# Mutating a minibinder against a DUF4440 domain-containing protein

The target is a DUF4440 domain-containing protein from Actinomycetes, and the sequence studied may represent a single domain of it. The binding site spans helices, strands and loops, mixing hydrophobic side chains with charged and polar ones.

Target sequence: MTAREEVVRHHRVIERWLSGEPGQEFAEFERAHADAFTLTGPDGRTLEREQVMRQVRDLRGAAPGLRIEIRDVRVVAESGPLLVAAYQEWQEGGARRSTVVFRRAGEELRWLHLQETWLNPPA

Starting binder, 90 residues: MSEDNENYLSEEEFKEFLREGSKFISKKQAEVFLKAFQRNPEIRESDAIRAIKTALRKYKEAKEGKIKLSEEEFKKLVKNALYGLASPPY

Computed backbone of the complex, before any changes:
Amino acid sequence: MTAREEVVRHHRVIERWLSGEPGQEFAEFERAHADAFTLTGPDGRTLEREQVMRQVRDLRGAAPGLRIEIRDVRVVAESGPLLVAAYQEWQEGGARRSTVVFRRAGEELRWLHLQETWLNPPA
Amino acid sequence: MSEDNENYLSEEEFKEFLREGSKFISKKQAEVFLKAFQRNPEIRESDAIRAIKTALRKYKEAKEGKIKLSEEEFKKLVKNALYGLASPPY
Repeated sequence: MTAREEVVRHHRVIERWLSGEPGQEFAEFERAHADAFTLTGPDGRTLEREQVMRQVRDLRGAAPGLRIEIRDVRVVAESGPLLVAAYQEWQEGGARRSTVVFRRAGEELRWLHLQETWLNPPA
Repeated sequence: MSEDNENYLSEEEFKEFLREGSKFISKKQAEVFLKAFQRNPEIRESDAIRAIKTALRKYKEAKEGKIKLSEEEFKKLVKNALYGLASPPY
């Protein structure tokens, strides 16, 4: 599993879940995350794993027609079980530049930490 | 402090937003957002609430005749606010 493949795969799961596509299981979203997962959004607030899981679980179908495009995935660094990648996330209403820390788990990459910032700052 | 009020969205304010934006928010979508808002207290202080307060303020100012706000402009304000609520973790 490459970083590009995992970033794309995970955002396809998010897209299906938030758009309410029948058959998308929340467990597929949830199991992608390491136990210690944290997410710092563009507002500088950090969410713990449980907060992210609860918020996303409660948002099934909140964004009908949502399309998420991933651009410019780049591996920043690798060291032992850790892989750091950067990418852009594009969707209607905005774009973000993201840095993810992955932890390797066998052939899989687990999301350990996600930091986001505005690619196009708000007005 | 007034900053806390500007950076906090009450459930009553959120329900007003869903009601005033109802032309652009399906009933099912509004129910999903209200449930998520009630179950996830961190949303109330998130960056997304500012777009909601802006939409509400501009709507009220337009009704009072203080500004012009087309239906398409208001639709964009509502959709922008919902974007922040639906996908900010990712």

All structures here are modeled, and the effects on binding are computed estimates that no experiment has tested. Each step mutates the best binder so far, called the reference, and is compared with it. The starting binder is the first reference.

## Step 1. E42A, Y83R, A86E and P89T

In the variant with E42A, Y83R, A86E and P89T, predicted binding is far weaker than in the reference. Alanine at 42, in helix 3, cannot keep the salt bridge to target R54. In helix 5, R83 holds target G93 and reaches W118 but leaves Q91 and E92, while E86 only grazes the surface. T89 shifts from target L39 to V52, and binder Y90 also loses L39. No single mutation can be blamed.

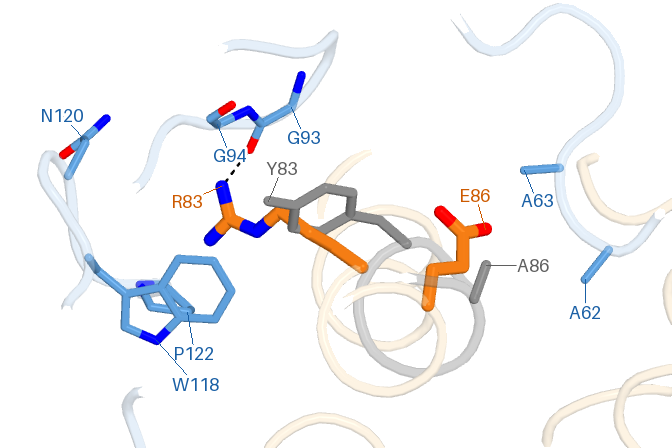
Y83R and A86E near target A62, A63, G93 and W118, with old side chains gray, new ones orange and target residues blue. Dashes in these pictures mark polar contacts in a single prediction; the text counts only contacts that most of the models share.

## Step 2. N40D, Y83F, P88E and P89K

Together, N40D, Y83F, P88E and P89K seem to hurt predicted binding badly. The binder's loop residue N40 donates or accepts hydrogen bonds with target R54, Q55 and D58. Aspartate gains a salt bridge to R54 but faces the like charge of D58, and E88 similarly approaches target D43. F83 moves toward target P64, and K89 toward L47. Repulsion between acids may contribute to the loss.

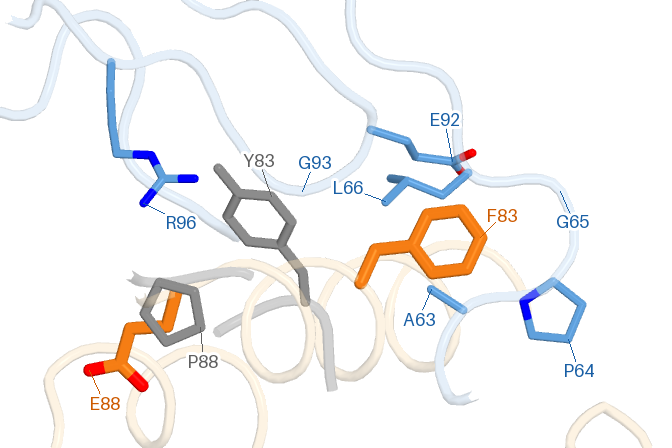
Y83F and P88E with target A63, P64, L66, E92 and R96.

## Step 3. Q29L, R39K, E45R and L85A

With Q29L, R39K, E45R and L85A in place, predicted binding is far weaker than for the reference. The variant cannot be placed reliably on the target, so its contacts are unknown. In the reference, helix 2 uses Q29 to hydrogen-bond to the backbone of target A62, which a leucine side chain cannot do, and R39 to pair with target D58.

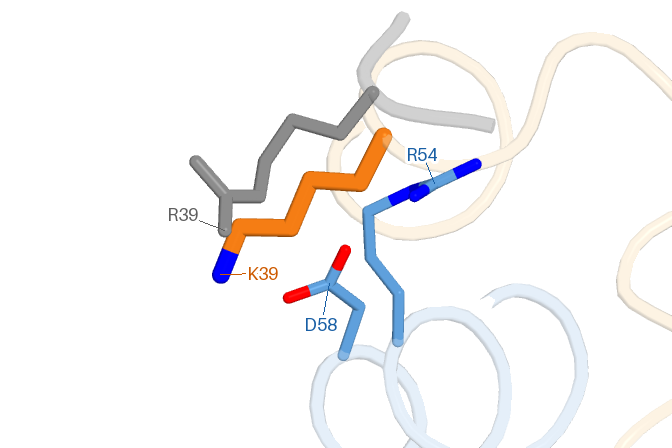
R39K beside target R54 and D58, with the variant laid onto the earlier design's pose.

## Step 4. R39E, E42N, E45Q and Y83S

In the R39E, E42N, E45Q and Y83S variant, the modeled association is far weaker, and its geometry is uncertain. The mutations remove the binder's charged partners for target D58 and R54, along with the ring lying against target Q91 to G93. Any of these losses could matter.

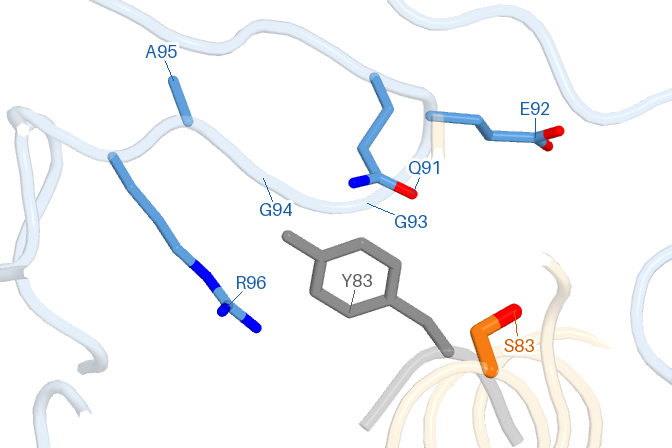
Y83S near target Q91, E92 and G93, with the variant superimposed on the earlier design's pose.

## Step 5. G84L

The G84L change seems to help predicted binding. Glycine at this helix 5 position has no lasting contact with the target, whereas leucine rests against target W118 and P122. Binder Y83 now reaches W118 as well. The gain plausibly comes from covering these nonpolar rings, perhaps aided by leucine's greater preference for helices. G84L is carried into the new reference.

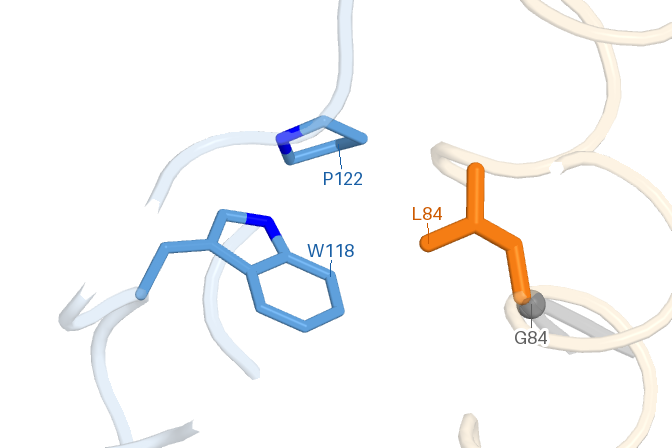
G84L beside target W118 and P122.

## Step 6. E42R, D47I, Y83F and Y90L

With E42R, D47I, Y83F and Y90L in place, predicted binding is far weaker. The binder's terminal Y90 fills a pocket lined by target H10, I14, F29, H33, F37, L39, W111 and L114, and hydrogen-bonds to H33. Of that lining, the smaller leucine touches only I14. Binder R42 also lets go of the target, while I47 meets target W118 and F83 keeps the tyrosine's contacts. The underfilled pocket is a likely cause, though it is not tested alone.

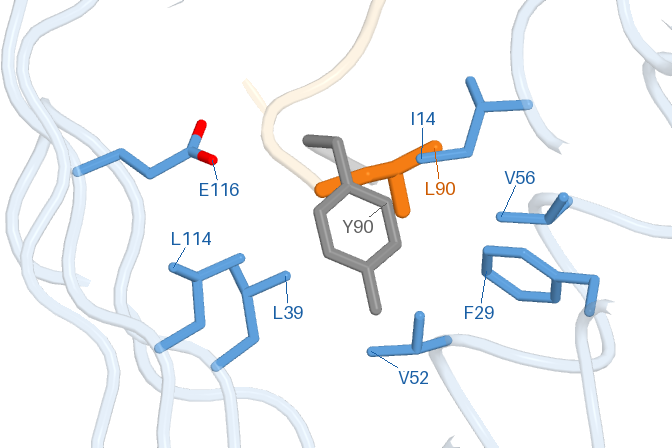
Y90L among target I14, F29, L39, L114 and E116.

## Step 7. I43P

In the I43P variant, the modeled interaction is far weaker than in the reference. Isoleucine in helix 3 only brushes target Q55, and proline gains a backbone hydrogen bond to target R45. In helix 2, however, A36 leaves target D58 and L59, and R39 loses its backbone bond to target R54. Proline's constrained backbone may reshape helix 3 and unseat the neighboring helix.

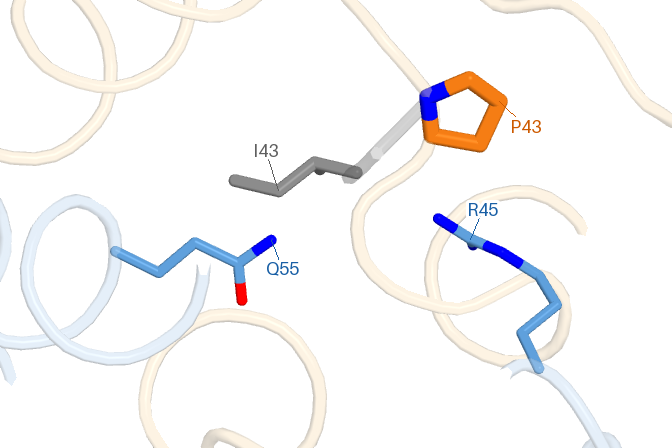
I43P with target R45 and Q55.

## Step 8. S46E

The S46E change seems to hurt considerably in the prediction. The loop serine lies at the edge of target D43 and R45. Glutamate makes a backbone hydrogen bond to D43 but brings negative charge close to it, and binder A36 and R39 lose the same contacts as in step 7. Repulsion probably displaces this part of the binder.

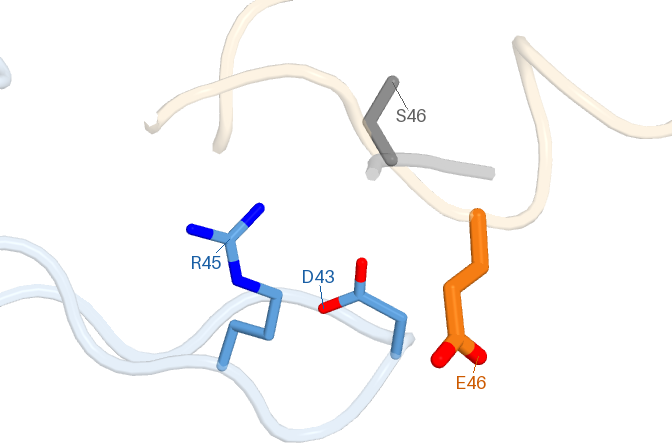
S46E next to target D43 and R45.

## Step 9. V32W, N80S, A86W and P89N

With V32W, N80S, A86W and P89N in place, computed binding is far weaker, and no dependable arrangement of the complex emerges. In the reference, binder V32 sits against target L59 and A62, and binder A86 lies just off target L18 and A63. Tryptophan may be too bulky for these spaces, but there are no contacts to confirm it.

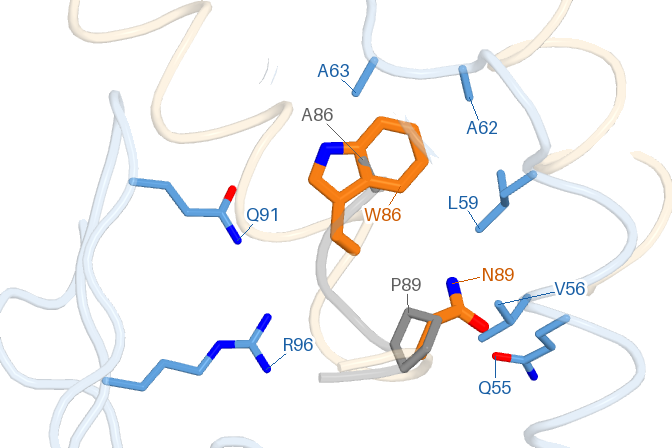
P89N and A86W near target Q55, V56, L59, A62 and A63.

## Step 10. A36V, D47W, S87E and P88M

In the A36V, D47W, S87E and P88M variant, predicted binding is about as strong as in the reference. V36 keeps alanine's contacts, and M88 remains peripheral. In helix 4, W47 removes a charge clash with target D43 and spreads over target P42, R96 and W118. E87 forms a salt bridge to target R96 but approaches the acidic target E89. Gains and costs may cancel, and the reference is unchanged.

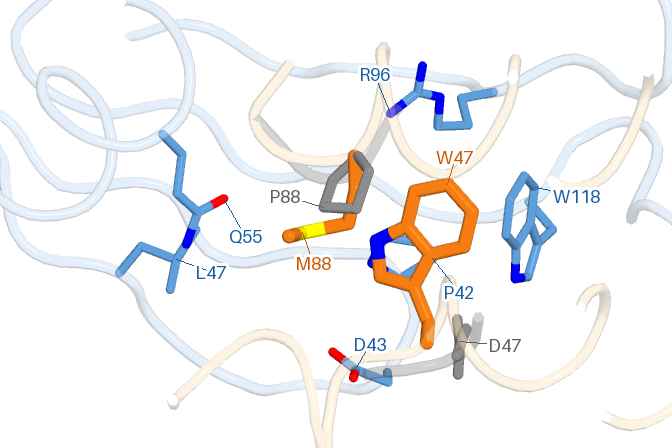
D47W and P88M with target P42, D43, Q55, R96 and W118.

## Step 11. Q29N and L85H

The paired Q29N and L85H changes seem to hurt modeled binding severely. Asparagine, one methylene shorter than glutamine, still touches target P64 but loses the hydrogen bond to the A62 backbone. H85 gives up leucine's marginal contact with target L59, and binder F33 loses L59 too. Reach at 29 may matter, as may nonpolar character at 85.

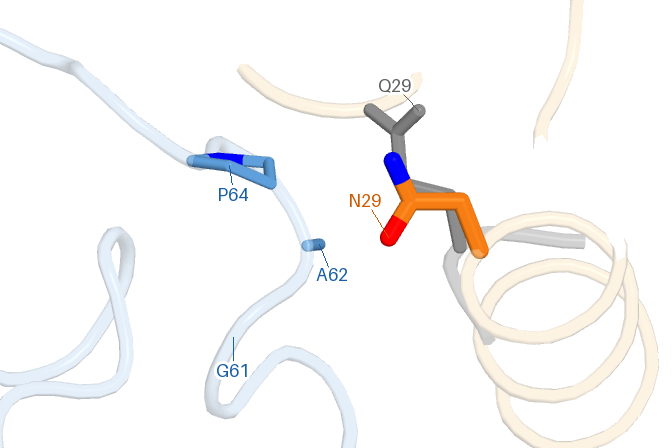
Q29N beside target G61, A62 and P64.

## Step 12. Q29L, F33L, P41L and L84I

With Q29L, F33L, P41L and L84I in place, expected binding is far weaker, and the binder's position is unresolved. The set removes the amide that bonds to target A62, shrinks the side chain covering target L59 and reshapes the one against W118 and P122. The effects cannot be separated.

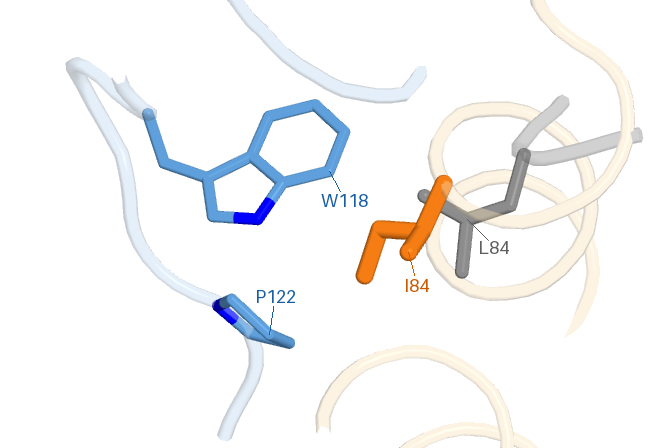
L84I with target W118 and P122.

## Step 13. E42Q and P88S

In the E42Q and P88S variant, the predicted bond with the target is stronger than in the reference. Q42 gives up the salt bridge to target R54 but keeps contact with L47 and hydrogen-bonds to target Q55 and the backbone of target Q51. In the terminal loop, S88 replaces a loosely touching proline, bonding to target Q55 and, through its backbone, R96. Neutral hydrogen-bonding groups appear to suit the surroundings of Q55, though the credit cannot be divided. Both mutations enter the reference.

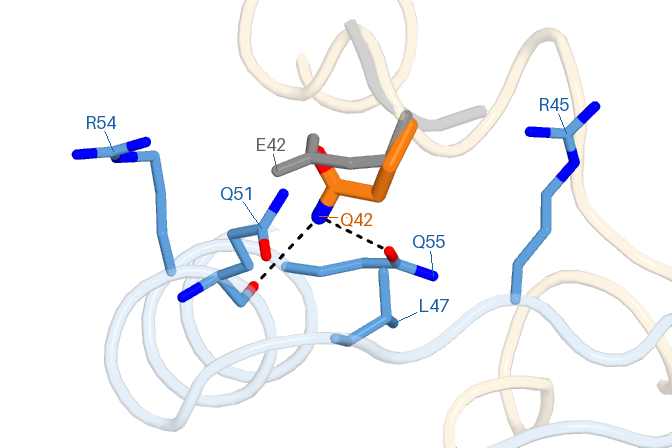
E42Q among target R45, L47, Q51, R54 and Q55.

## Step 14. E45R

The E45R change seems to do large harm to predicted binding. Binder E45, in helix 3, forms a salt bridge and a backbone hydrogen bond with target R45. Arginine loses both and lies near the positive target R96, while binder N40 separates from target Q55. This patch apparently favors a negative partner.

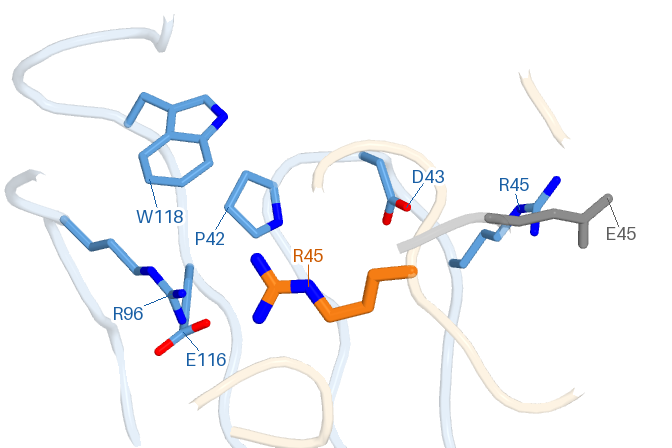
E45R near target D43, R45 and R96.

## Step 15. I43F, S46T, S87T and P89R

With I43F, S46T, S87T and P89R in place, predicted binding is weaker than for the reference. F43 extends to target L59, T87 adds bonds to target R96, and T46 remains marginal. However, R89 brings positive charge near target R45, and binder N40 and Q42 lose hydrogen bonds to the target backbone. These costs may outweigh the added contacts.

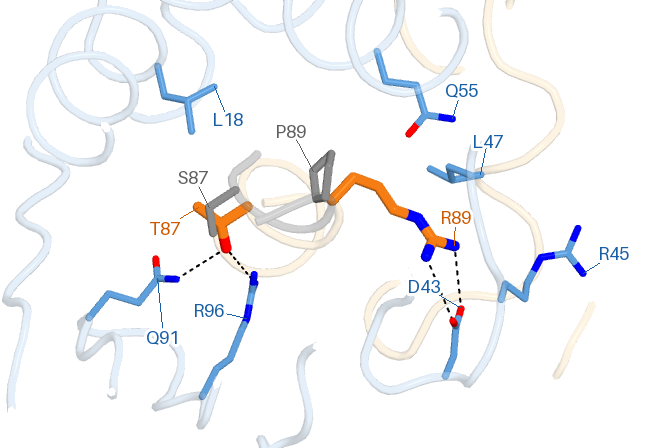
P89R and S87T with target R45, L47, Q55, Q91 and R96.

## Step 16. S10T, V32T, A51Q and P89L

In the S10T, V32T, A51Q and P89L variant, modeled binding is stronger than in the reference. Where proline touches target Q55, L89 also nestles among L39, L47 and V52, a hydrophobic patch well suited to leucine. Binder Q51, in helix 4, newly reaches target P122. T32 keeps contact with target L59, and T10 stays off the interface. L89 is a plausible source of the gain but is not isolated. All four mutations are carried forward.

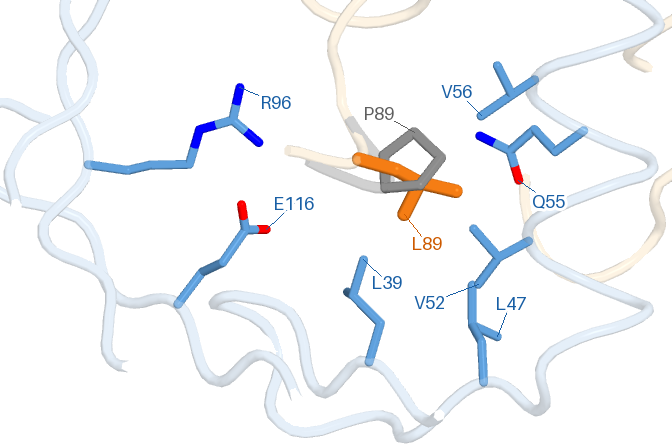
P89L among target L39, L47, V52 and Q55.

## Step 17. Q29I, R39E, I43S and L84F

The combination of Q29I, R39E, I43S and L84F seems to hurt greatly, with much weaker predicted binding and no trustworthy placement. Isoleucine cannot reproduce glutamine's hydrogen bond to target A62, and E39 would face the like charge of target D58. These explanations rest on the reference's contacts alone.

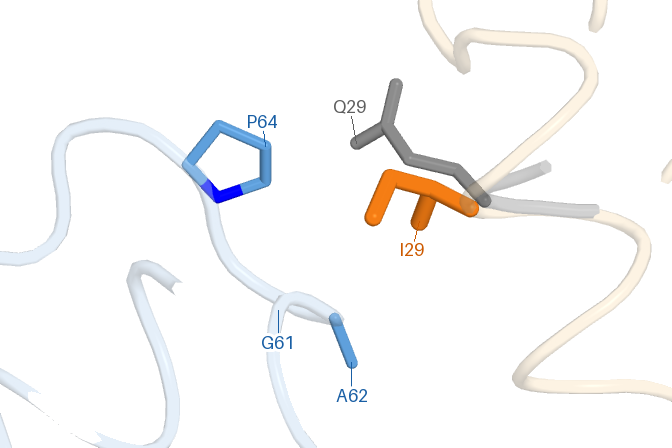
Q29I near target G61, A62 and P64.

## Step 18. R39K and Y90F

With R39K and Y90F in place, computed binding is far weaker than for the reference. Lysine keeps the positive charge but loses the salt bridge to target D58. Phenylalanine lacks the hydroxyl that bonds to target H33, and touches only H11, I14 and F29 of the pocket. Both substitutions are conservative, which suggests that at least one position needs precise hydrogen-bond geometry.

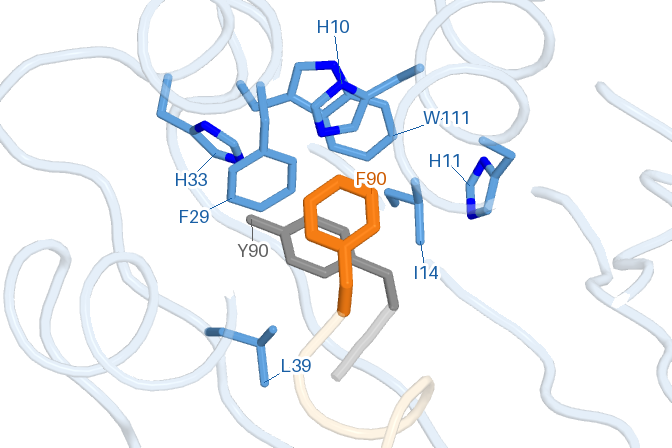
Y90F among target H10, H11, I14, F29 and H33.

## Step 19. S46F, D47S, Q51M and L84V

In the S46F, D47S, Q51M and L84V variant, predicted binding roughly matches the reference. F46 reaches target L47 and Q55, S47 keeps a hydrogen bond to target W118, and M51 stays on target P122. V84 moves to target G93 and W118. Lost hydrogen bonds from binder Q42 and S88 may offset the additions, and the reference is retained.

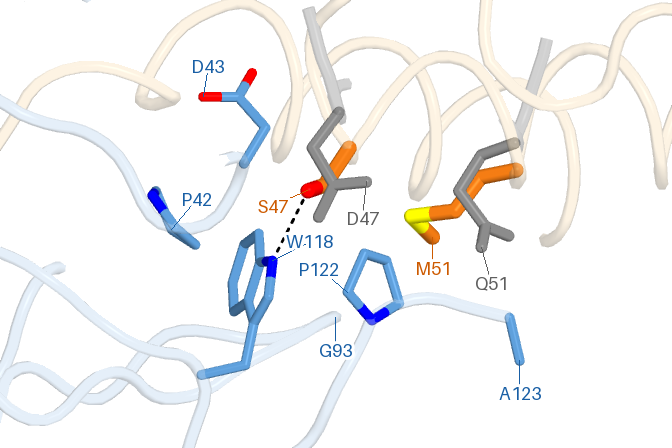
D47S and Q51M with target D43, W118, P122 and A123.

## What the target wants from a binder

The best design is that of step 16, which carries S10T, V32T, E42Q, A51Q, G84L, P88S and P89L. It is predicted to bind far better than the starting binder, with a confidently modeled interface.

Its sequence is: MSEDNENYLTEEEFKEFLREGSKFISKKQAETFLKAFQRNPQIRESDAIRQIKTALRKYKEAKEGKIKLSEEEFKKLVKNALYLLASSLY

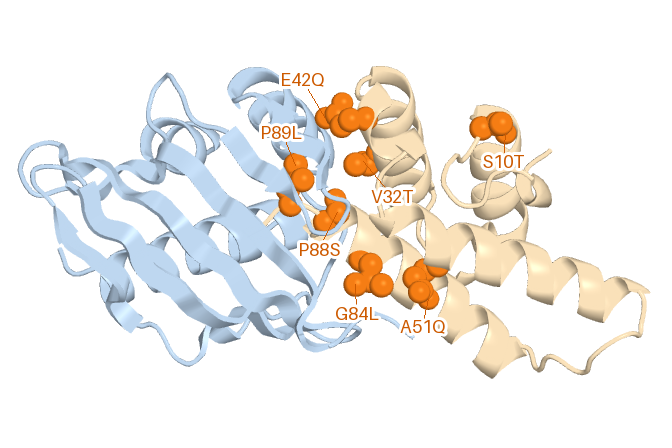
The final complex, with the target pale blue, the binder pale orange and side chains that differ from the start as orange spheres.

The predictions favor a terminal tyrosine at binder position 90, filling the largely hydrophobic pocket and bonding to target H33. Beside it, they favor leucine at 89 against target L39, L47 and V52, and an aliphatic side chain at 84 near target W118 and P122. Along helix 2, binder T32, F33 and A36 cover target L59.

The favored polar groups are glutamine at 29 for the target A62 backbone, arginine at 39 for target D58 and glutamate at 45 for target R45. Neutral hydrogen-bonding residues at 40, 42 and 88 suit target Q55. Binder positions 36, 47, 51 and 87 appear more tolerant. Most of these preferences come from combined mutations and are correspondingly tentative.

The clearest things to avoid, each tested alone, are proline at 43, glutamate at 46 beside target D43, and arginine at 45. More broadly, the predictions favor covering the target's nonpolar patches without placing like charges together or unseating helix 2.